The target is an OmpH family outer membrane protein from Roseateles.

Target sequence: MKTAITIAAVSLFAAMTGAAAQPLKIGFVDVQQVLQESAPSKAAGARLENEFGSRTKELQRLEARLREASEKLDKDAAVLSEEERGRRNRDLTNQKRELERRSREFQEDAERRQQEEQRVVKDRFDKAVKQVFEAEKYDLILQDNAPFRSAAVDVTKKVLDAMAAQK

Starting nanobody, numbered sequentially along the chain: QVQLQESGGGLVQAGGSLRLSCVASGRISIFNEDVWFRQAPGKERKFVAAIRLGRTKYAESVKGRFTISRDNAKNTVHLQMNSLKPEDTAVYYCHSSNEFFGQSYWGKGTQVTVSS

This is the structural model for those sequences.
Amino acid sequence: MKTAITIAAVSLFAAMTGAAAQPLKIGFVDVQQVLQESAPSKAAGARLENEFGSRTKELQRLEARLREASEKLDKDAAVLSEEERGRRNRDLTNQKRELERRSREFQEDAERRQQEEQRVVKDRFDKAVKQVFEAEKYDLILQDNAPFRSAAVDVTKKVLDAMAAQK
Amino acid sequence: QVQLQESGGGLVQAGGSLRLSCVASGRISIFNEDVWFRQAPGKERKFVAAIRLGRTKYAESVKGRFTISRDNAKNTVHLQMNSLKPEDTAVYYCHSSNEFFGQSYWGKGTQVTVSS
Repeated sequence: MKTAITIAAVSLFAAMTGAAAQPLKIGFVDVQQVLQESAPSKAAGARLENEFGSRTKELQRLEARLREASEKLDKDAAVLSEEERGRRNRDLTNQKRELERRSREFQEDAERRQQEEQRVVKDRFDKAVKQVFEAEKYDLILQDNAPFRSAAVDVTKKVLDAMAAQK
Repeated sequence: QVQLQESGGGLVQAGGSLRLSCVASGRISIFNEDVWFRQAPGKERKFVAAIRLGRTKYAESVKGRFTISRDNAKNTVHLQMNSLKPEDTAVYYCHSSNEFFGQSYWGKGTQVTVSS
């Protein structure tokens, strides 16, 4: 009876793979795209325009009326009595002062409201990024401009969807 | 897409005046910052003036000579340029932006030439 000798040389090549470190899961979010496209950002923009639109129109109307009255006084000055010129000029000065007061108030209110809306949008953004980070087990999510990035790292769409789904 | 278009440039004698206009093709938010820049041949684009919510800023080189204004009804920004100097010669660009909404729009520019 012939005994078969098996040569075990083939399994040596299977042991040549070294241990590899686990790759980091890195995400990138395009903040500019989020600000342009997110539902909370669009809703904040609509609220601000609706809130301040009528005040903007009223201030523009008052400015136009004041400009017209000033031009008319300049045209009529030579044919007006001193008393009428003085009265009209005093009225214009009072209207100019009131317009300046309303314009300052408008600027202050507008700045405060935009800052409040920015905080709301930022809070929603931060929550959405954290949700994506945790749910998809990212190690890091960056929010800087990255001119060379693959679609695999770009989480902008996921962040936009998470922001849209918030209460 | 909003497009900005400048007009009112041209040739003017030193000490003269020009009024530039920048018209937007669509609505621009009242919260946008509108800026005039200028670029002389072979030089970098430089800030000239800005306006946002009626608040203005000017480059030191134009302060007291230039006035920026915005007409929201006409969707237009103006730059009144008085006491012009040869060093004001440049292409003038308008820019409208809102960082909160990630918006940035540029005009194509208008040439201003001030001869001595």

All structures and binding changes described here are computer predictions, not laboratory measurements.

## Candidate 1: I30F/F31R

With I30F/F31R in the binder's CDR1, predicted affinity is much lower. Ile30 originally rests against the target's Phe52 and Thr56, and Phe31 against Leu48, Phe52, Ala110 and Gln114. The nanobody now docks differently, with Phe30 on target Leu35, Gln118 and Val121, and Arg31 only grazing Gln114. A charged side chain probably suits the largely hydrophobic site of Phe31 poorly, though either change could contribute.

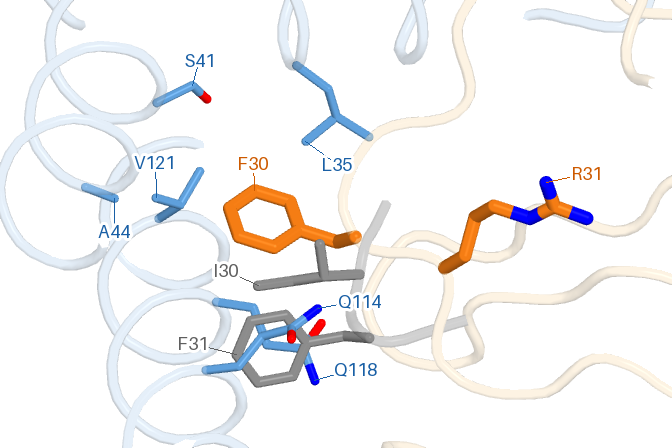
I30F/F31R near target Leu35, Gln114, Gln118 and Val121, with the old binder overlaid on the new pose, old side chains gray, new ones orange and target residues blue. The close-ups each come from a single predicted structure, whose polar contacts are dashed; the description keeps to bonds found in a majority of the models.

## Candidate 2: R52K/R55E

The CDR2 changes R52K/R55E are predicted to diminish binding sharply. Both arginines form salt bridges with target Glu111, and Arg52 also hydrogen-bonds to Gln114. Lys52 finds no lasting partner, while Glu55 brings a negative charge close to Glu111. Lost attraction and added repulsion likely outweigh a new salt bridge between binder Arg27 and target Glu49.

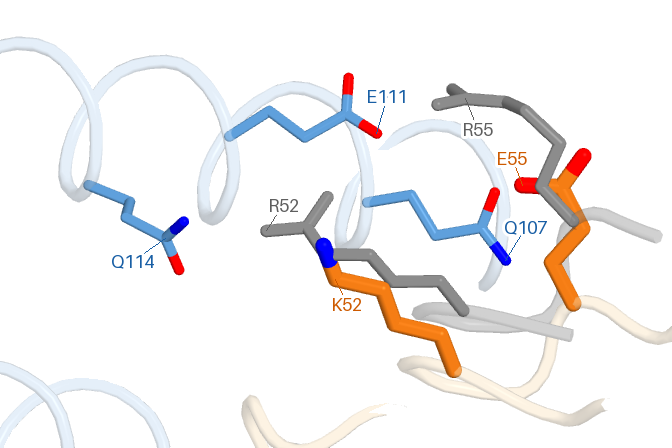
R52K/R55E with target Gln107, Glu111 and Gln114.

## Candidate 3: E33A/G54M

E33A in CDR1 and G54M in CDR2 come out ahead in the prediction. Position 33 makes no consistent target contact with either residue. Gly54 only brushes target Gln107, whereas the long, flexible methionine lies against Leu59, Gln60 and Glu63. Binder Arg55 also gains a hydrogen bond to Gln107. The added packing is a plausible explanation, although the changes arrive together. This becomes the parent sequence.

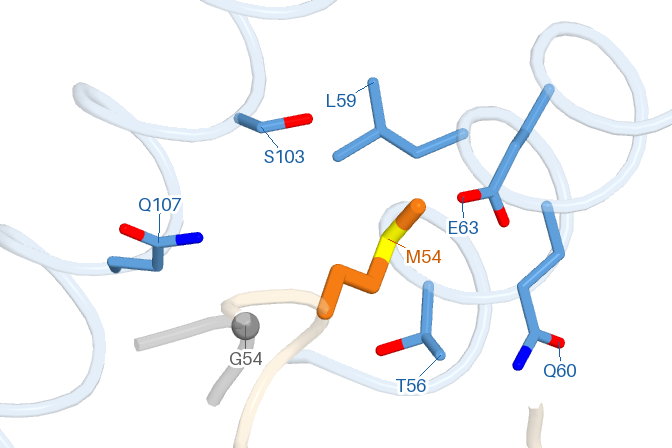
G54M with target Leu59, Gln60, Glu63 and Gln107.

## Candidate 4: S29R/M54V

For S29R in CDR1 with M54V in CDR2, the predicted effect is strongly negative. Ser29 hydrogen-bonds to target Glu49, but Arg29 makes no stable contact despite its complementary charge. The pose changes, and Val54 sits on target Phe106 and Gln107 instead of Leu59, Gln60 and Glu63. The short, branched valine may lack the reach of methionine.

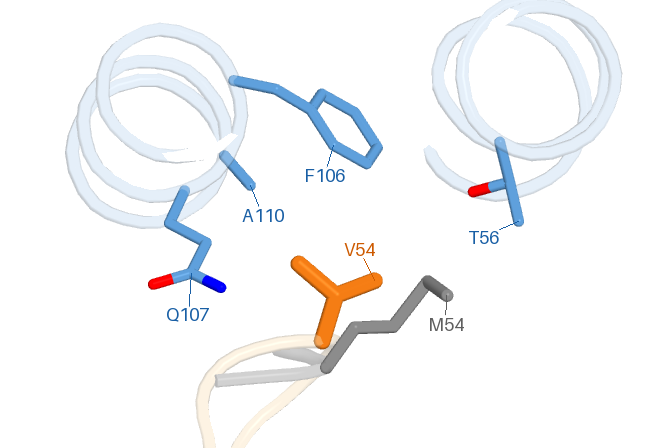
M54V near target Phe106 and Gln107, with the old binder overlaid on the new pose.

## Candidate 5: R55K/G102A

R55K in CDR2 and G102A in CDR3 are predicted to boost binding. Lys55 still leans on target Gln107, though without arginine's hydrogen bond. Ala102 keeps glycine's backbone hydrogen bond to target Gln36 and adds packing against Gln32 and Leu35. Its methyl group may fill a small gap and steady the loop. Both changes carry forward, making the parent sequence E33A/G54M/R55K/G102A.

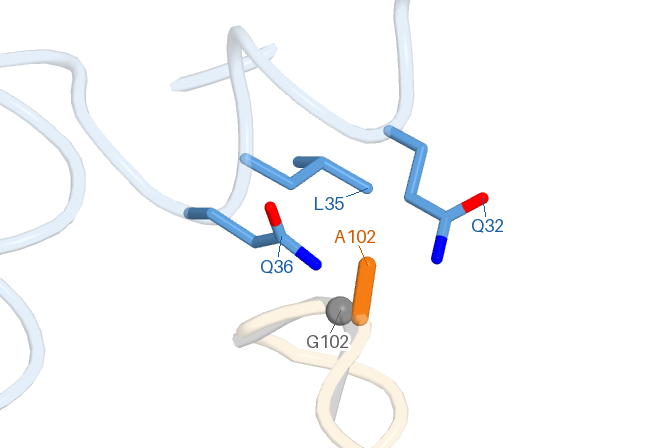
G102A with target Gln32, Leu35 and Gln36.

## Candidate 6: M54A/E99F

Combining M54A in CDR2 with E99F in CDR3 leaves the design far behind in the prediction. In the parent sequence, Met54 covers target Leu59 and Gln60, and Glu99 has only a glancing contact with Leu35. The model cannot place the variant reliably, so there are no new contacts to explain the result.

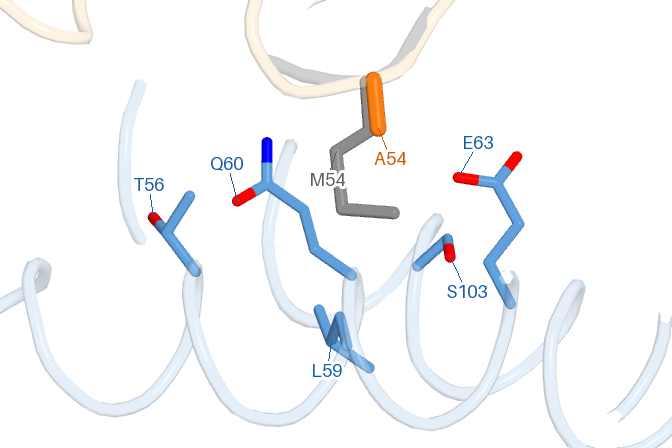
M54A overlaid on the parent's pose, near target Leu59, Gln60 and Glu63.

## Candidate 7: K55L/F101D

Predicted affinity is far lower with K55L in CDR2 and F101D in CDR3. Lys55 had lain against target Gln107, and Phe101 against Gly45. The binder adopts another orientation, in which Leu55 meets target Gly45 and Glu49, and Asp101 has no regular partner. Glycine leaves a flat patch on a helix, which an aromatic ring probably covers better than a carboxylate.

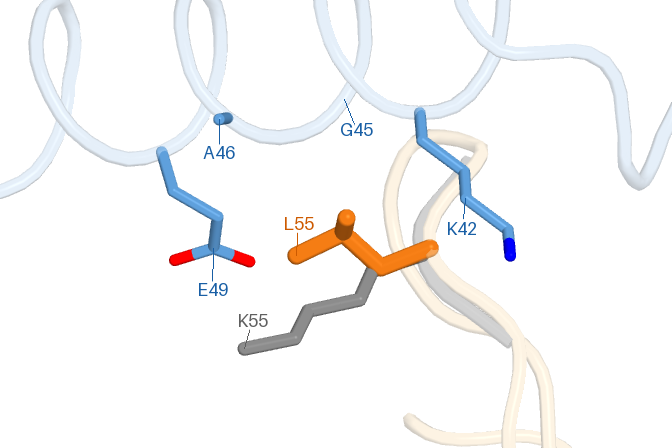
K55L near target Gly45 and Glu49, with the old binder overlaid on the new pose.

## Candidate 8: A33E/K55R

A33E/K55R restores two starting residues, in CDR1 and CDR2, and predicted affinity is essentially unchanged. Position 33 still has no persistent target contact, and Arg55 regains its hydrogen bond to target Gln107. This variant differs from the start only by G54M/G102A, so that pair appears sufficient for the earlier gains. The parent sequence keeps Ala33 and Lys55.

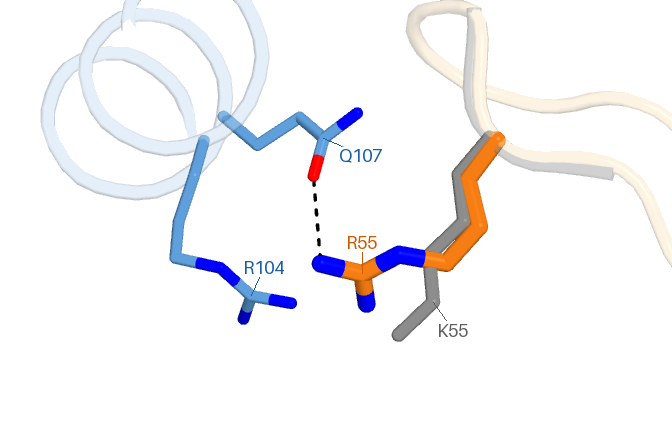
K55R with target Arg104 and Gln107.

## Candidate 9: F31Y/K55Y

F31Y in CDR1 and K55Y in CDR2 come out behind in the prediction. The pose shifts, and Tyr31 leaves the site around target Leu48 and Phe52 for Leu35, Ser41 and Gln118, hydrogen-bonding to the backbone of Ser41 and Gly45. Tyr55 extends from target Gln107 to Ala110 and Glu111, hydrogen-bonding to the glutamate. These polar contacts apparently do not repay the loss of Phe31's original packing.

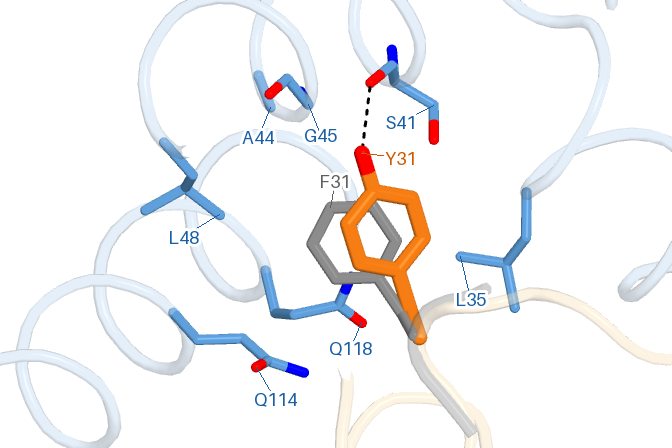
F31Y near target Leu35, Ser41, Gly45 and Gln118, with the old binder overlaid on the new pose.

## Candidate 10: R52K/F100I

The predicted effect of R52K in CDR2 with F100I in CDR3 is negative. Lys52 loses the salt bridge to target Glu111 and merely skims Gln114. Charge alone seems insufficient here, perhaps because arginine's longer reach and broad guanidinium group let it engage both. Phe100 spans target Ala44, Glu117 and Gln118, while the smaller Ile100 contacts Gln114 and Gln118. Either loss could matter.

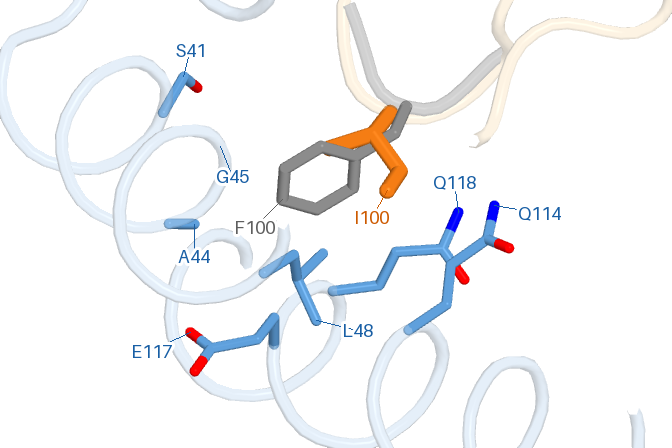
F100I with target Ala44, Gln114, Glu117 and Gln118.

## Candidate 11: I30L/L53A

I30L in CDR1 and L53A in CDR2 are predicted to diminish binding greatly. Ile30 nestles against target Glu49 and Phe52, with a backbone hydrogen bond to Glu49, but Leu30 contacts Thr56 instead. Ala53 retains leucine's contact with target Phe106 and its backbone bond to Gln107, yet loses Ala110. Binder Arg52 also loses its bond to Gln114. Side-chain shape and size seem to matter even when the replacements stay hydrophobic.

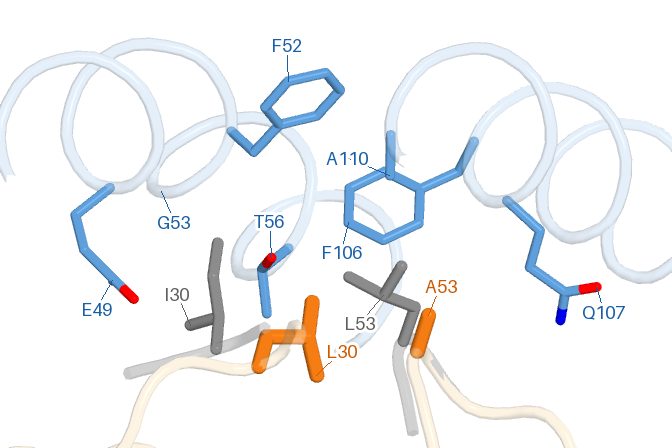
I30L/L53A with target Glu49, Phe52, Thr56, Phe106, Gln107 and Ala110.

## Candidate 12: I30F/F100S

With I30F in CDR1 and F100S in CDR3, predicted affinity is lower. Phe30 stays on target Glu49 and Phe52 and reaches Gly53, but lacks the backbone hydrogen bond. Ser100 hydrogen-bonds to target Gln114 and Gln118 while giving up Ala44 and Glu117. Binder Phe101 picks up Ala44, yet a small polar residue may still be a poor substitute for the ring at position 100.

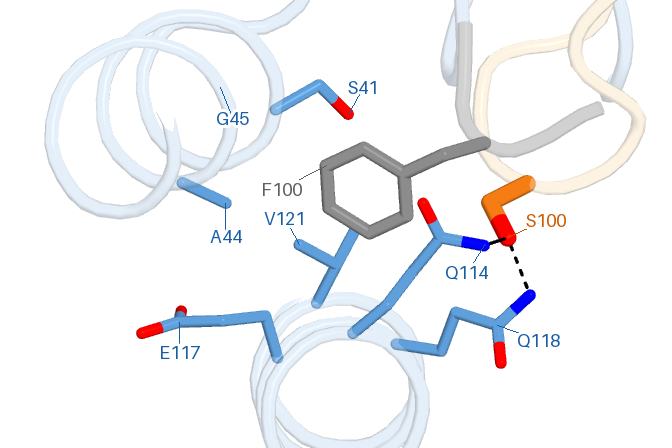
F100S with target Ala44, Gln114, Glu117 and Gln118.

## Candidate 13: M54K/A102G

M54K in CDR2 and A102G in CDR3 fall well behind in the prediction. Lys54 keeps contact with target Leu59 and forms a salt bridge with Glu63, but loses Gln60. Gly102 makes only faint contact with target Gln32, Leu35 and Gln36, without the backbone hydrogen bond. Both residues behind the earlier gains are gone, and a salt bridge does not appear to compensate.

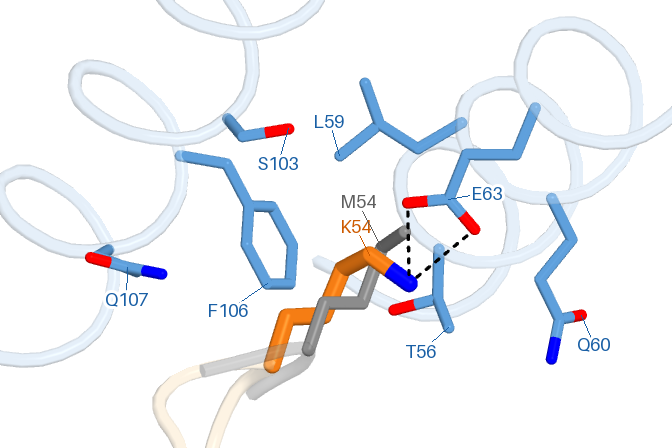
M54K with target Leu59, Gln60 and Glu63.

## Candidate 14: R52I/K55R

For R52I/K55R in CDR2, the predicted effect is heavily negative. Isoleucine cannot reproduce Arg52's polar bonds to target Glu111 and Gln114, and only grazes Gln107. Arg55 stays on Gln107 and takes over the Glu111 salt bridge, but binder Leu53 loses its backbone bond to Gln107 and its contact with Ala110. Since Arg55 is tolerated in candidate 8, losing Arg52 is the likelier cause.

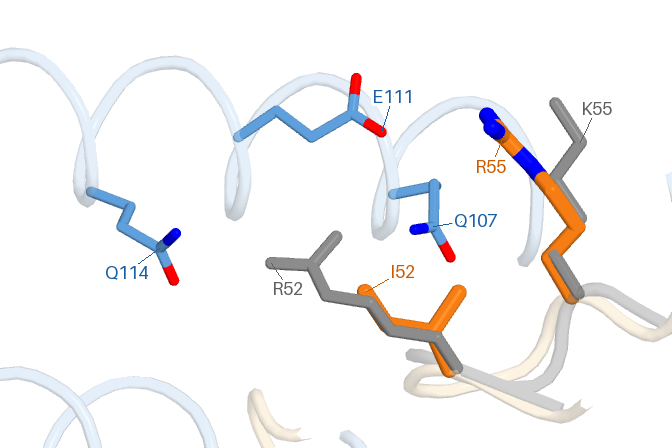
R52I/K55R with target Gln107, Glu111 and Gln114.

## Candidate 15: S29R/M54V

S29R/M54V, the CDR1 and CDR2 pair from candidate 4, gives much lower predicted affinity on the current parent sequence too. Arg29 rests against target Glu49 without serine's hydrogen bond. Val54 contacts target Thr56, Leu59, Ser103 and Phe106 but loses Gln60, and binder Leu53 loses its backbone bond to Gln107. The pose holds this time, which suggests a poorer local fit despite valine's new neighbors.

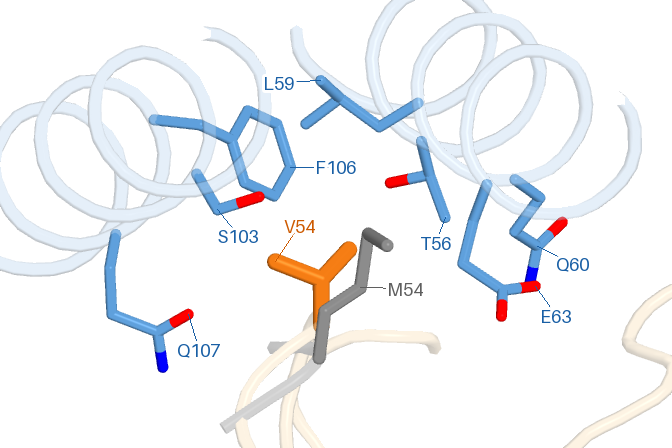
M54V with target Thr56, Leu59, Gln60, Ser103 and Phe106.

## What the predictions favor

The best design is candidate 5, E33A/G54M/R55K/G102A, which has a confidently modelled interface and much higher predicted affinity than the start.

Final sequence: QVQLQESGGGLVQAGGSLRLSCVASGRISIFNADVWFRQAPGKERKFVAAIRLMKTKYAESVKGRFTISRDNAKNTVHLQMNSLKPEDTAVYYCHSSNEFFAQSYWGKGTQVTVSS

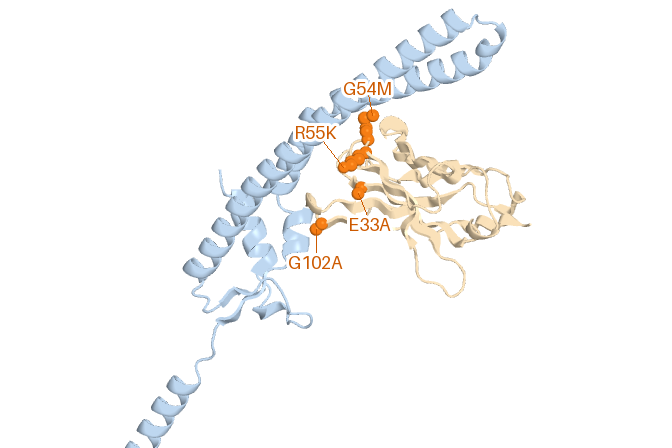
The final complex, with the target pale blue, the binder pale orange and side chains that differ from the start as orange spheres.

The predictions favor hydrophobic packing along the target's helices, supported by well-placed polar bonds. Because changes come in pairs, the preferences at individual positions are inferences.

In CDR1, they favor a small hydrogen-bonding Ser29 at target Glu49, a branched Ile30 against Glu49 and Phe52, and a nonpolar Phe31 ring among Leu48, Phe52, Ala110 and Gln114. Position 33 accepts alanine or glutamate.

In CDR2, Arg52 engages target Glu111 and Gln114, and Leu53 covers Phe106 and Ala110 while its backbone bonds to Gln107. Position 54 suits a long, uncharged methionine reaching Leu59 and Gln60, and position 55 takes lysine or arginine beside Gln107.

In CDR3, the favored residues are aromatic Phe100 on target Ala44, Glu117 and Gln118, aromatic Phe101 over Gly45, and a small Ala102 against Gln32 and Leu35, with its backbone bonded to Gln36.

The predictions argue against replacing Arg52, even with lysine, placing a negative charge near target Glu111, shortening Leu53 or Met54, and trading hydrophobic packing for new hydrogen bonds or salt bridges.